Engineer: Which surface of the target does this binder cover? The target is a class I SAM-dependent methyltransferase from Gammaproteobacteria: MTKKFAVQYLNESQWQQMRGEVLIDLASPQVGETVVDLGCGTGRLTQQLSQRVGRSGQIIAIDPDENRLDIAKHDLDETCDQIDFILGTSDKLSVVENGIVDLIYSNYVVHWIEDKPALFDHVRRCLKEDGRLVFELVGELPKFLQQVSKLAGSSGKALLDQFHCLSYSEWTELIRKNDLVIEHIDWLKLEYKFDDLTQFFDWWEATTHGAFQRSMISEPSMQALEVDYPKGVQFSGYSFQGIVYKR

The starting design is a 68-residue minibinder: MPKFLRLTEDEYEEYLEELGESARVVGAFPAENLLNPEDGNTVLAYVRYIDKETGEKKTAFIRVFLED

The predicted pose of the binder on its target:
């Protein structure tokens, strides 16, 4: 591994951005396509989607956080004509006309969505024939992240309750029940490595958008973590990545 | 549709040579695919290139199998 590759671990606070750029390549957006960016955040990946489809294409960017959308709009002034920003969750797919979307792109968002059947009803309705959903999501939350988040008390438990992960078989059943055709799926075990707890906490706080904060952990529990992990932490992440078509 | 490849380390190096100067490795991650147990000692490499026949910009998604 190390002899022939400059390999990466998913330890940067911007790791979702890196995975999302690869996912855009997987989605292969074409000039002129209409694309939904479901969970667009601050719009960094939205800008890349916009560049791929060009001014003849259309981007519909949806995010439930008004602050993230305000940042996205501010940073995208020159390209706003082809990007429509919508404040809301996946239920706002209801405002998208039937059968007009070539690509629904979703990067590390769908695991936050509780009502998966409703999501897929909207996905199927919005997509053109031969249109596609391309996604990557948390397949299984790593045990270390669960343990650390539980140390944050009721706030940590509330964070964990926001993850709505399905098994591989539950995902494939849901997709097929909605008459979508699986073109590509991977259930990936990816590696994370942090040289110290500070680097890890910076990453987890960024990943959870501040819902987790190390200050929520009691001093005795923090000290115990420091004793147990004096040289950092390594764990595996479990991602589900896919391309499904309406055919 | 992106190009999906499963290559040994030597085949990967040969493939990069075949792609030529346009090839750019944009990511490489130690990983395994839990749906395929044979993927246990691999790297996922993402390579952007220009297809010599079509002139199109493309990305190859390559699972590279490492020596034990």
């Amino acid at each position: 591994m190390t002899k022939k590759f400059a390999v990466q671990y998913l330890n940067e606070s911007q790791w979702q951005q890196m995975r999302g750029e690869v996912l855009i390549d997987l989605a292969s957006p074409q000039v002129g396509e209409t694309v939904v960016d479901l969970g667009c955040g601050t719009g960094r990946l939205t800008q890349q989607l916009s560049q791929r489809v060009g001014r003849s294409g259309q981007i519909i960017a949806i995010d439930p956080d008004e602050n993230r959308l305000d940042i996205a709009k501010h940073d995208l002034d020159e390209t706003c004509d082809q990007i429509d920003f919508i404040l809301g969750t996946s239920d706002k797919l209801s405002v998208v006309e039937n059968g007009i979307v070539d690509l629904i792109y979703s990067n590390y968002v769908v695991h936050w969505i509780e009502d998966k059947p409703a999501l897929f009803d909207h996905v199927r309705r919005c997509l053109k024939e031969d249109g596609r959903l391309v996604f990557e999501l948390v397949g299984e939350l790593p045990k270390f992240l669960q343990q650390v988040s539980k140390l944050a008390g009721s706030s940590g438990k509330a964070l964990l309750d926001q993850f709505h992960c399905l098994s591989y078989s539950e995902w494939t059943e849901l997709i097929r029940k909605n008459d979508l055709v699986i073109e590509h799926i991977d259930w990936l075990k990816l590696e994370y490595k942090f040289d110290d707890l500070t680097q890890f906490f910076d990453w987890w706080e960024a990943t959870t958008h501040g819902a987790f904060q190390r200050s929520m952990i009691s001093e005795p529990s923090m000290q115990a973590l420091e004793v147990d992990y004096p040289k950092g932490v390594q764990f595996s992440g479990y991602s589900f990545q896919g391309i499904v078509y309406k055919r | 549709m992106p190009k999906f490849l499963r290559l040994t380390e030597d085949e990967y190096e040969e493939y990069l040579e075949e792609l030529g100067e346009s090839a750019r490795v944009v990511g490489a991650f130690p990983a395994e695919n839990l749906l395929n147990p044979e993927d246990g000692n691999t790297v996922l490499a993402y390579v952007r290139y220009i297809d010599k026949e079509t002139g199109e910009k493309k990305t190859a998604f390559i699972r590279v199998f490492l020596e034990d």

Analyst: It covers the target's N-terminal loop, the helical stretch after it, and nearby strands from the C-terminal region. Nothing here is measured: the structures and the outcomes all come from a prediction model. Each candidate is compared with the best design so far, the reference.

Engineer: Should I prioritize Pro30Leu when choosing which binders to make?

Analyst: Pro30, in the binder's second strand, rests against target Val7, Tyr9 and Glu191. There is no particular reason to, as predicted binding is about the same. Leucine lies against target Phe5 instead. Binder Ala31 gains contact with target Leu188, while hydrogen bonds to target Gln8 and Arg19 disappear. Gains and losses may cancel, and the starting design remains the reference.

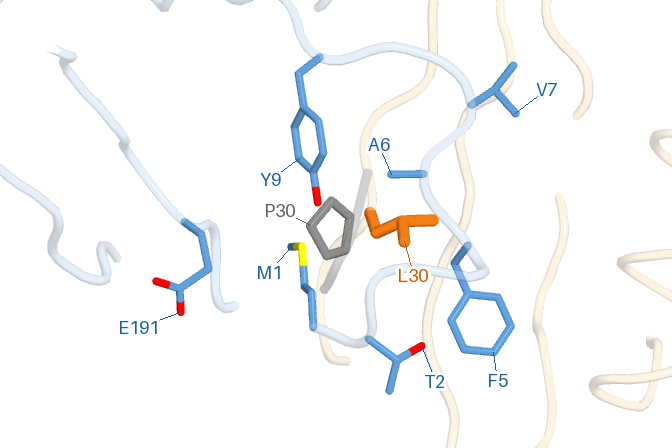
Pro30Leu, with the old side chain gray, the new one orange, and target residues including Phe5, Val7, Tyr9 and Glu191 blue. Throughout, dashed lines are the polar contacts of just the one model drawn; only those that persist from model to model count as bonds in the text.

Engineer: Were the binder to carry Glu13Asp and Phe61Tyr, how would it fare?

Analyst: Glu13, in its helix, grazes target Lys4, and Phe61, in its fourth strand, covers target Val22, Asp25 and Leu26. It would likely fare worse than the reference. The pose shifts, Asp13 forms a salt bridge with Lys4, and Tyr61 hydrogen-bonds to target His184, Asp186 and Gln241 but leaves Val22 and Asp25. The polar contacts may not repay the lost packing, though neither substitution can be blamed alone.

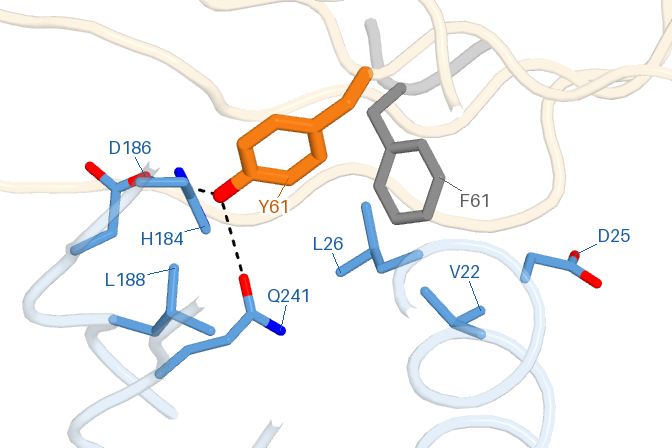
Phe61Tyr with target Val22, Asp25, Leu26, His184, Asp186 and Gln241.

Engineer: Tell me whether the candidate with Leu5Ile and Ala31Ser gains or loses affinity.

Analyst: Leu5, in the binder's first strand, has no lasting target contact, and Ala31, in the second, only brushes target Lys189 and Leu190. The candidate gains predicted affinity and becomes the reference, so both substitutions carry forward. Ile5 still has no steady partner, and Ser31 lightly meets target Asp186, Trp187 and Leu188. The pose shifts, bringing binder Met1, Glu13 and Phe29 against target Tyr245, Lys4 and Arg19, respectively. That reseating may explain the gain, but I cannot assign it to either substitution.

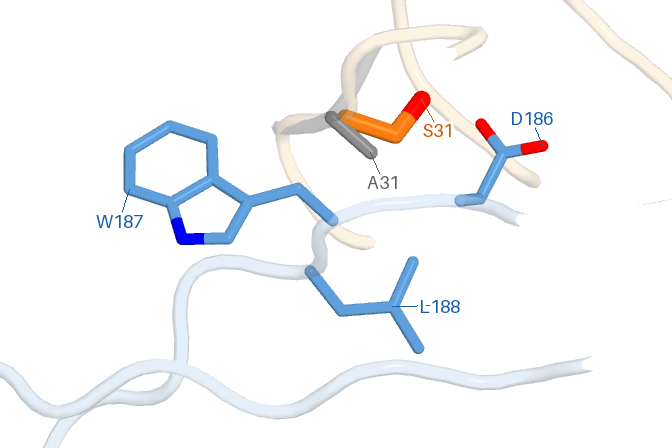
Ala31Ser with target Asp186, Trp187 and Leu188, the old binder overlaid on the new pose.

Engineer: Predict the effect of Phe29His with Tyr46Phe on complex formation.

Analyst: Phe29, in the binder's second strand, contacts target Arg19 and Leu190. Tyr46, in the third, touches target Val22 and hydrogen-bonds to Gln241. Complex formation is predicted to be essentially unaffected, so the reference stays. His29 sits against target Leu188 and Leu190 and hydrogen-bonds to the Lys189 backbone, while Phe46 keeps Val22 but loses the Gln241 bond. That hydroxyl appears dispensable, at least in this pairing.

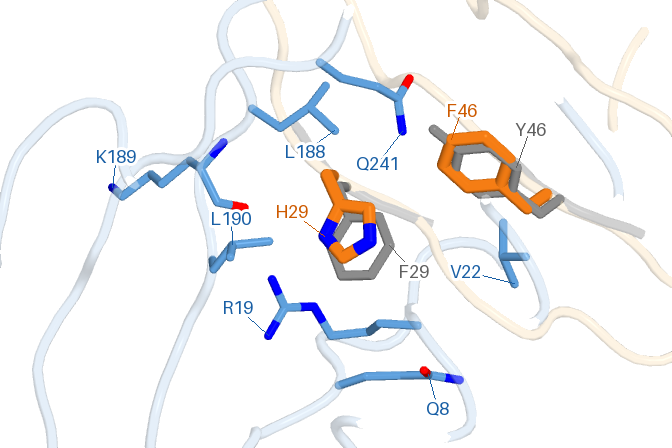
Phe29His and Tyr46Phe with target Arg19, Val22, Leu188, Lys189, Leu190 and Gln241.

Engineer: Does Asn33Tyr leave binding unchanged?

Analyst: Asn33 lies in a binder loop, its backbone hydrogen-bonded to target Asp186. Predicted binding goes down sharply with tyrosine. The model cannot place this candidate reliably, so there are no new contacts to interpret. Perhaps the loop cannot accommodate a larger side chain in its bound shape.

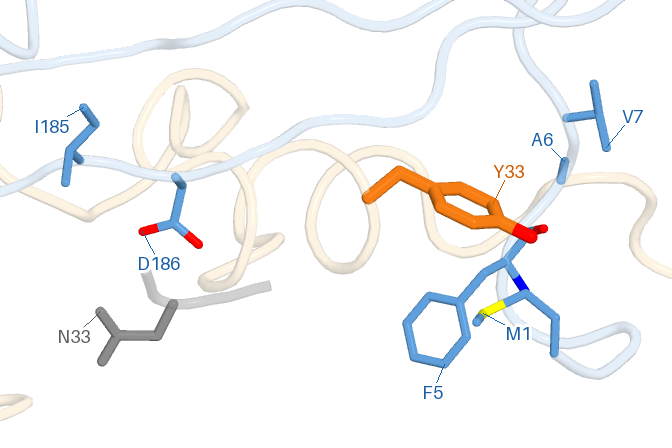
Asn33Tyr overlaid on the earlier design's pose, with target Phe5, Val7, Ile185 and Asp186.

Engineer: Should Ala28Leu with Arg63Glu be a priority?

Analyst: Ala28, in the binder's second strand, skims target Phe5 and Gln8, and Arg63, in the fourth, forms a salt bridge with target Asp186. Deprioritize this pair, because predicted binding falls steeply. No dependable pose emerges. Glutamate would put a negative charge near Asp186, and leucine might crowd the target's N-terminal loop, but this candidate cannot separate those possibilities.

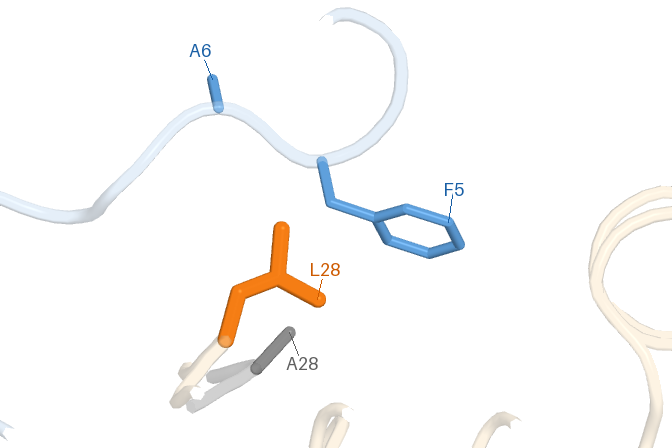
Ala28Leu with target Phe5 and Ala6.

Engineer: How would a binder with Phe4His and Phe61Ser compare with the reference?

Analyst: Phe4, in the binder's opening loop, nestles against target Leu26 and His184, while binder Phe61 covers target Asp25 and Leu26. It would likely be far worse. His4 keeps His184 and hydrogen-bonds to it but leaves Leu26, which Ser61 scarcely reaches. Binder Tyr46 picks up contact with Leu26, and binder Arg48 loses its salt bridge to target Glu21. Stripping both phenyl rings from around that leucine is the probable cost.

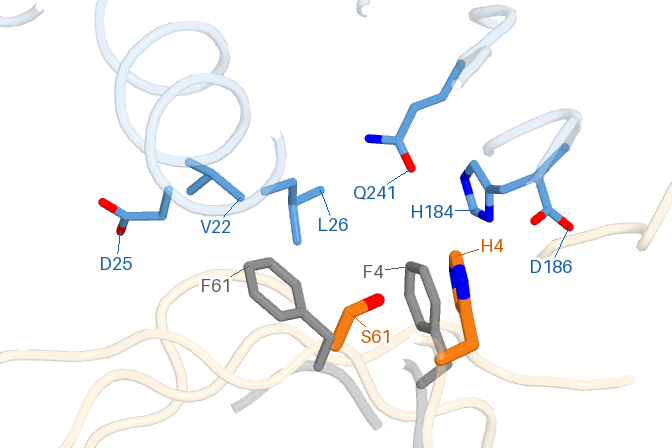
Phe4His and Phe61Ser with target Val22, Asp25, Leu26 and His184.

Engineer: Does Phe61Ser alone gain or lose affinity?

Analyst: This removes just the ring over target Asp25 and Leu26. It loses predicted affinity, though less than the pair does. Serine again hardly reaches Leu26, the salt bridge to target Glu21 again goes, and binder Pro30 loses its packing against target Lys189. A small polar side chain seems unable to cover this helical patch. The milder loss suggests that Phe4His adds damage in the pair.

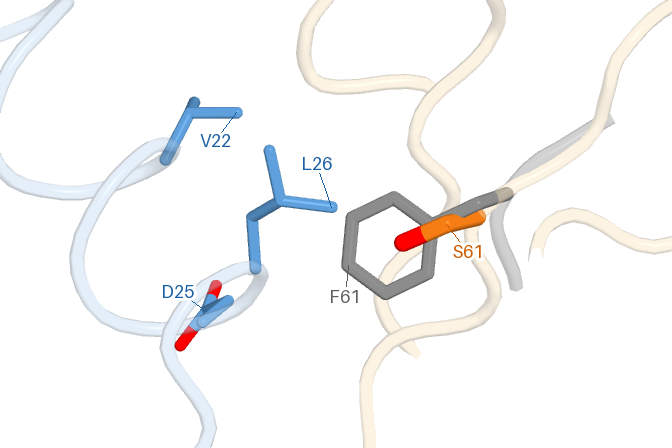
Phe61Ser with target Val22, Asp25 and Leu26.

Engineer: What do you predict for complex formation with Phe4Glu?

Analyst: Here the ring against target Leu26 and His184 gives way to an acid. Complex formation is predicted to be disfavored. Glu4 keeps only a glancing contact with His184, and the hydrogen bond to target Asp186 passes from binder Asn33 to Ser31. As with histidine, the Leu26 contact vanishes, which suggests this position needs a hydrophobic side chain.

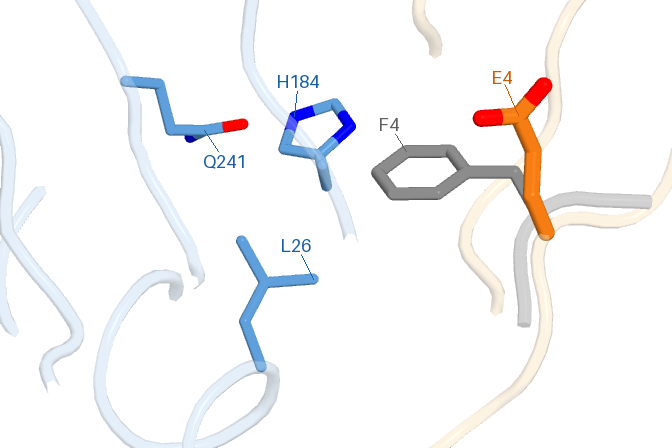
Phe4Glu with target Leu26, His184 and Gln241.

Engineer: Do Glu13Asp and Asn33Glu together leave binding unchanged?

Analyst: In the reference, Glu13 leans on target Lys4, and the Asn33 backbone bonds to target Asp186. With this pair, predicted binding goes down. Asp13 adds a salt bridge to Lys4, but Glu33 has no stable contact, the pose shifts, and binder Pro30 loses its backbone pairing with target Lys189. Glutamate may be unwelcome near the acidic Asp186, or unsettle the loop as tyrosine might. However, both candidates containing Asp13 fare worse, so it may share the blame.

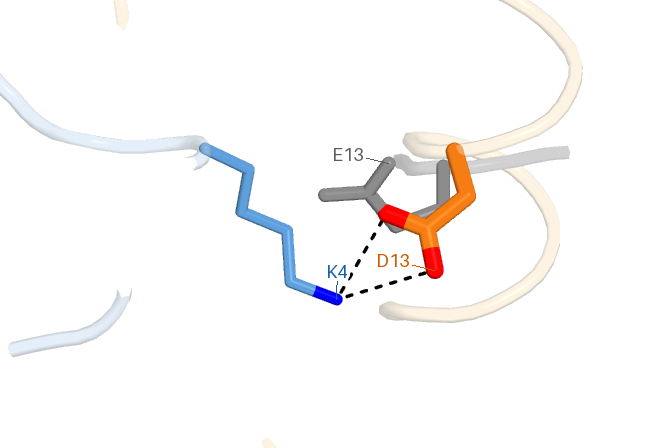
Glu13Asp with target Lys4.

Engineer: Is Phe29His by itself worth prioritizing?

Analyst: The phenylalanine lies against target Arg19 and Leu190. There is no particular reason to replace it, since modelled binding is about the same. Histidine keeps both contacts, hydrogen-bonds to Arg19 and also reaches target Leu188. This site apparently accepts either flat ring, and the extra hydrogen bond brings no evident reward.

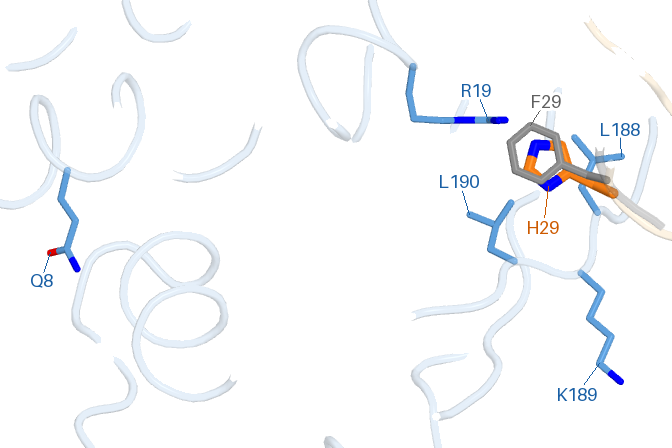
Phe29His with target Arg19, Leu188, Lys189 and Leu190.

Engineer: Were the binder to carry Arg63Gln, how would it do?

Analyst: This neutralizes the residue that forms a salt bridge with target Asp186. It would likely do far worse than the reference. Gln63 finds no steady partner, and no other contact changes stand out. That points to the charge pair as a key anchor, and suggests that losing it could account for the earlier Arg63Glu result too.

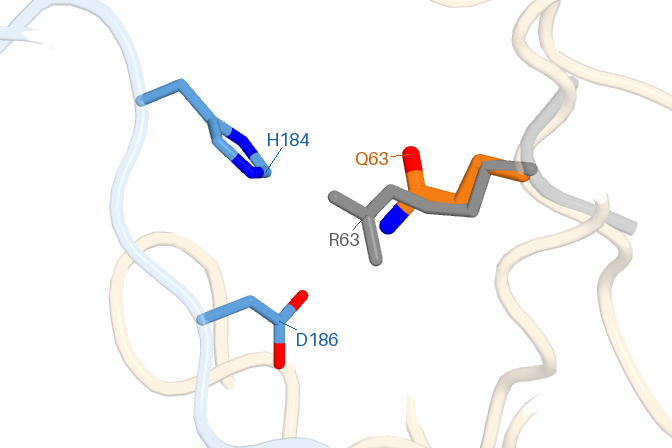
Arg63Gln with target His184 and Asp186.

Engineer: Tell me whether Met1Phe gains or loses affinity.

Analyst: The binder's N-terminal methionine rests on target Tyr245. The answer is neither: expected affinity is about the same, and the reference stays. Phe1 spreads across target Arg132, Glu183, Ile243 and Tyr245, and binder Lys3 gains a salt bridge to Glu183, while binder Asn33 loses its bond to target Asp186. Added contacts at a potentially mobile chain end may be worth little.

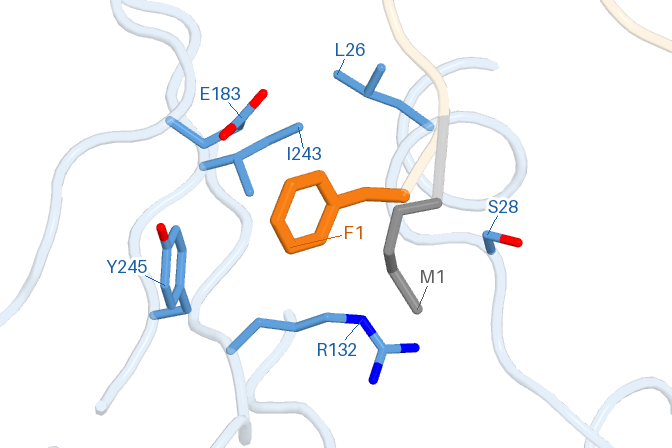
Met1Phe with target Arg132, Glu183, Ile243 and Tyr245.

Engineer: Predict how Glu9Asn with Glu32Asp affects complex formation.

Analyst: Glu9, in the binder's helix, lightly touches target Thr2, Lys4 and Phe5. Glu32, in its second strand, pairs backbone to backbone with target Trp187. Complex formation is predicted to be disfavored. Asn9 only brushes Phe5, and Asp32 keeps the pairing. Binder Glu13 loses target Lys4, while binder Ser31 gains a bond to target Asp186. Removing a negative charge near Lys4 might matter, but the contacts do not clearly explain the result or single out either substitution.

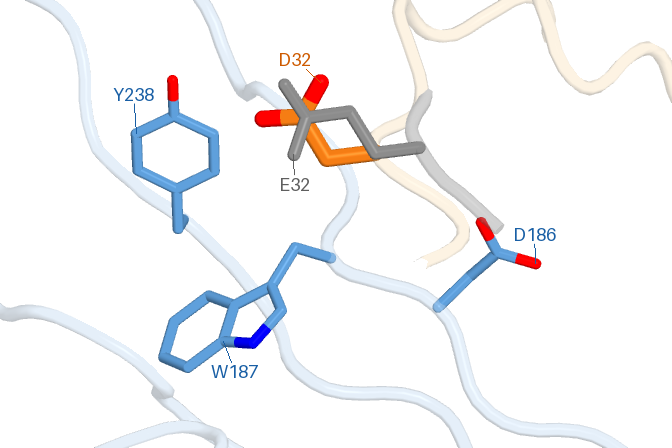
Glu32Asp with target Asp186, Trp187 and Tyr238.

Engineer: Does Leu34Pro leave binding unchanged?

Analyst: Leu34, in a binder loop, fits against target Tyr168, Ile185, Trp187 and Phe240, and its backbone hydrogen-bonds to Tyr168 and the Ile185 backbone. Predicted binding goes up with proline, making this the reference. Pro34 itself only grazes target Tyr168 and Asp186, and binder Asn33 loses its Asp186 bond. However, binder Glu32 gains packing and a hydrogen bond with target Tyr238, and binder Phe29 trades target Arg19 for Trp15. Proline's own contacts cannot explain the gain, but its restricted backbone may hold the loop in a shape that serves its neighbors.

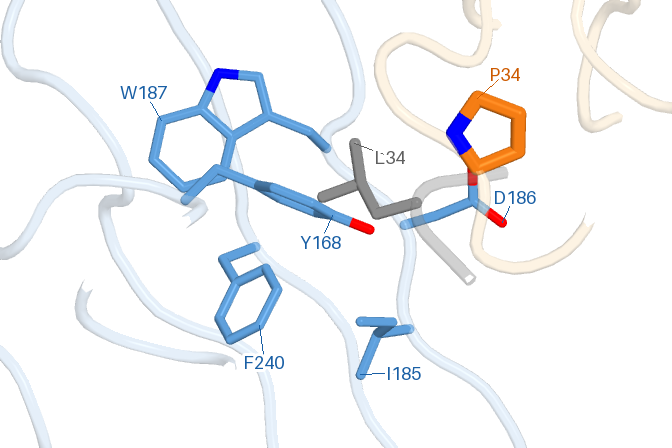
Leu34Pro with target Tyr168, Ile185, Asp186, Trp187 and Phe240.

Engineer: Which design is best overall?

Analyst: The one carrying Leu5Ile, Ala31Ser and Leu34Pro. It is predicted to be far better than the start, with a confidently modelled interface: MPKFIRLTEDEYEEYLEELGESARVVGAFPSENPLNPEDGNTVLAYVRYIDKETGEKKTAFIRVFLED

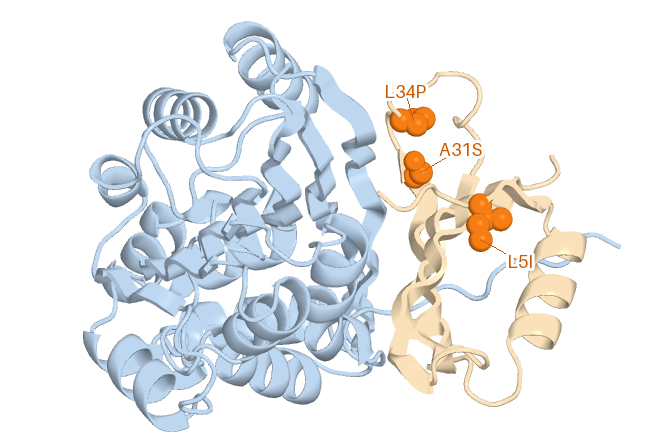
The whole final complex, with the target pale blue, the binder pale orange, and the Leu5Ile, Ala31Ser and Leu34Pro side chains as orange spheres.

Engineer: What does this target want from a binder?

Analyst: The predictions favor a positive side chain, binder Arg63, opposite target Asp186, and large hydrophobic ones, binder Phe4 and Phe61, around target Leu26. In the best design, binder Pro30 and Glu32 also pair through their backbones with target Lys189 and Trp187. Binder Tyr12, Val43, Val64 and Leu66 surround target Phe5, and binder Arg48 and Thr59 engage target Asp25, though no substitution tests those two groups.

The predictions also favor proline at binder position 34, asparagine at 33, and Ile5 with Ser31 as a pair. Positions 1, 29, 30 and 46 tolerate the alternatives tried without benefiting. They argue against neutralizing or reversing the charge at 63, putting polar residues at 4 or 61, or enlarging 33. Extra contacts alone are no guarantee of better predicted binding on this surface.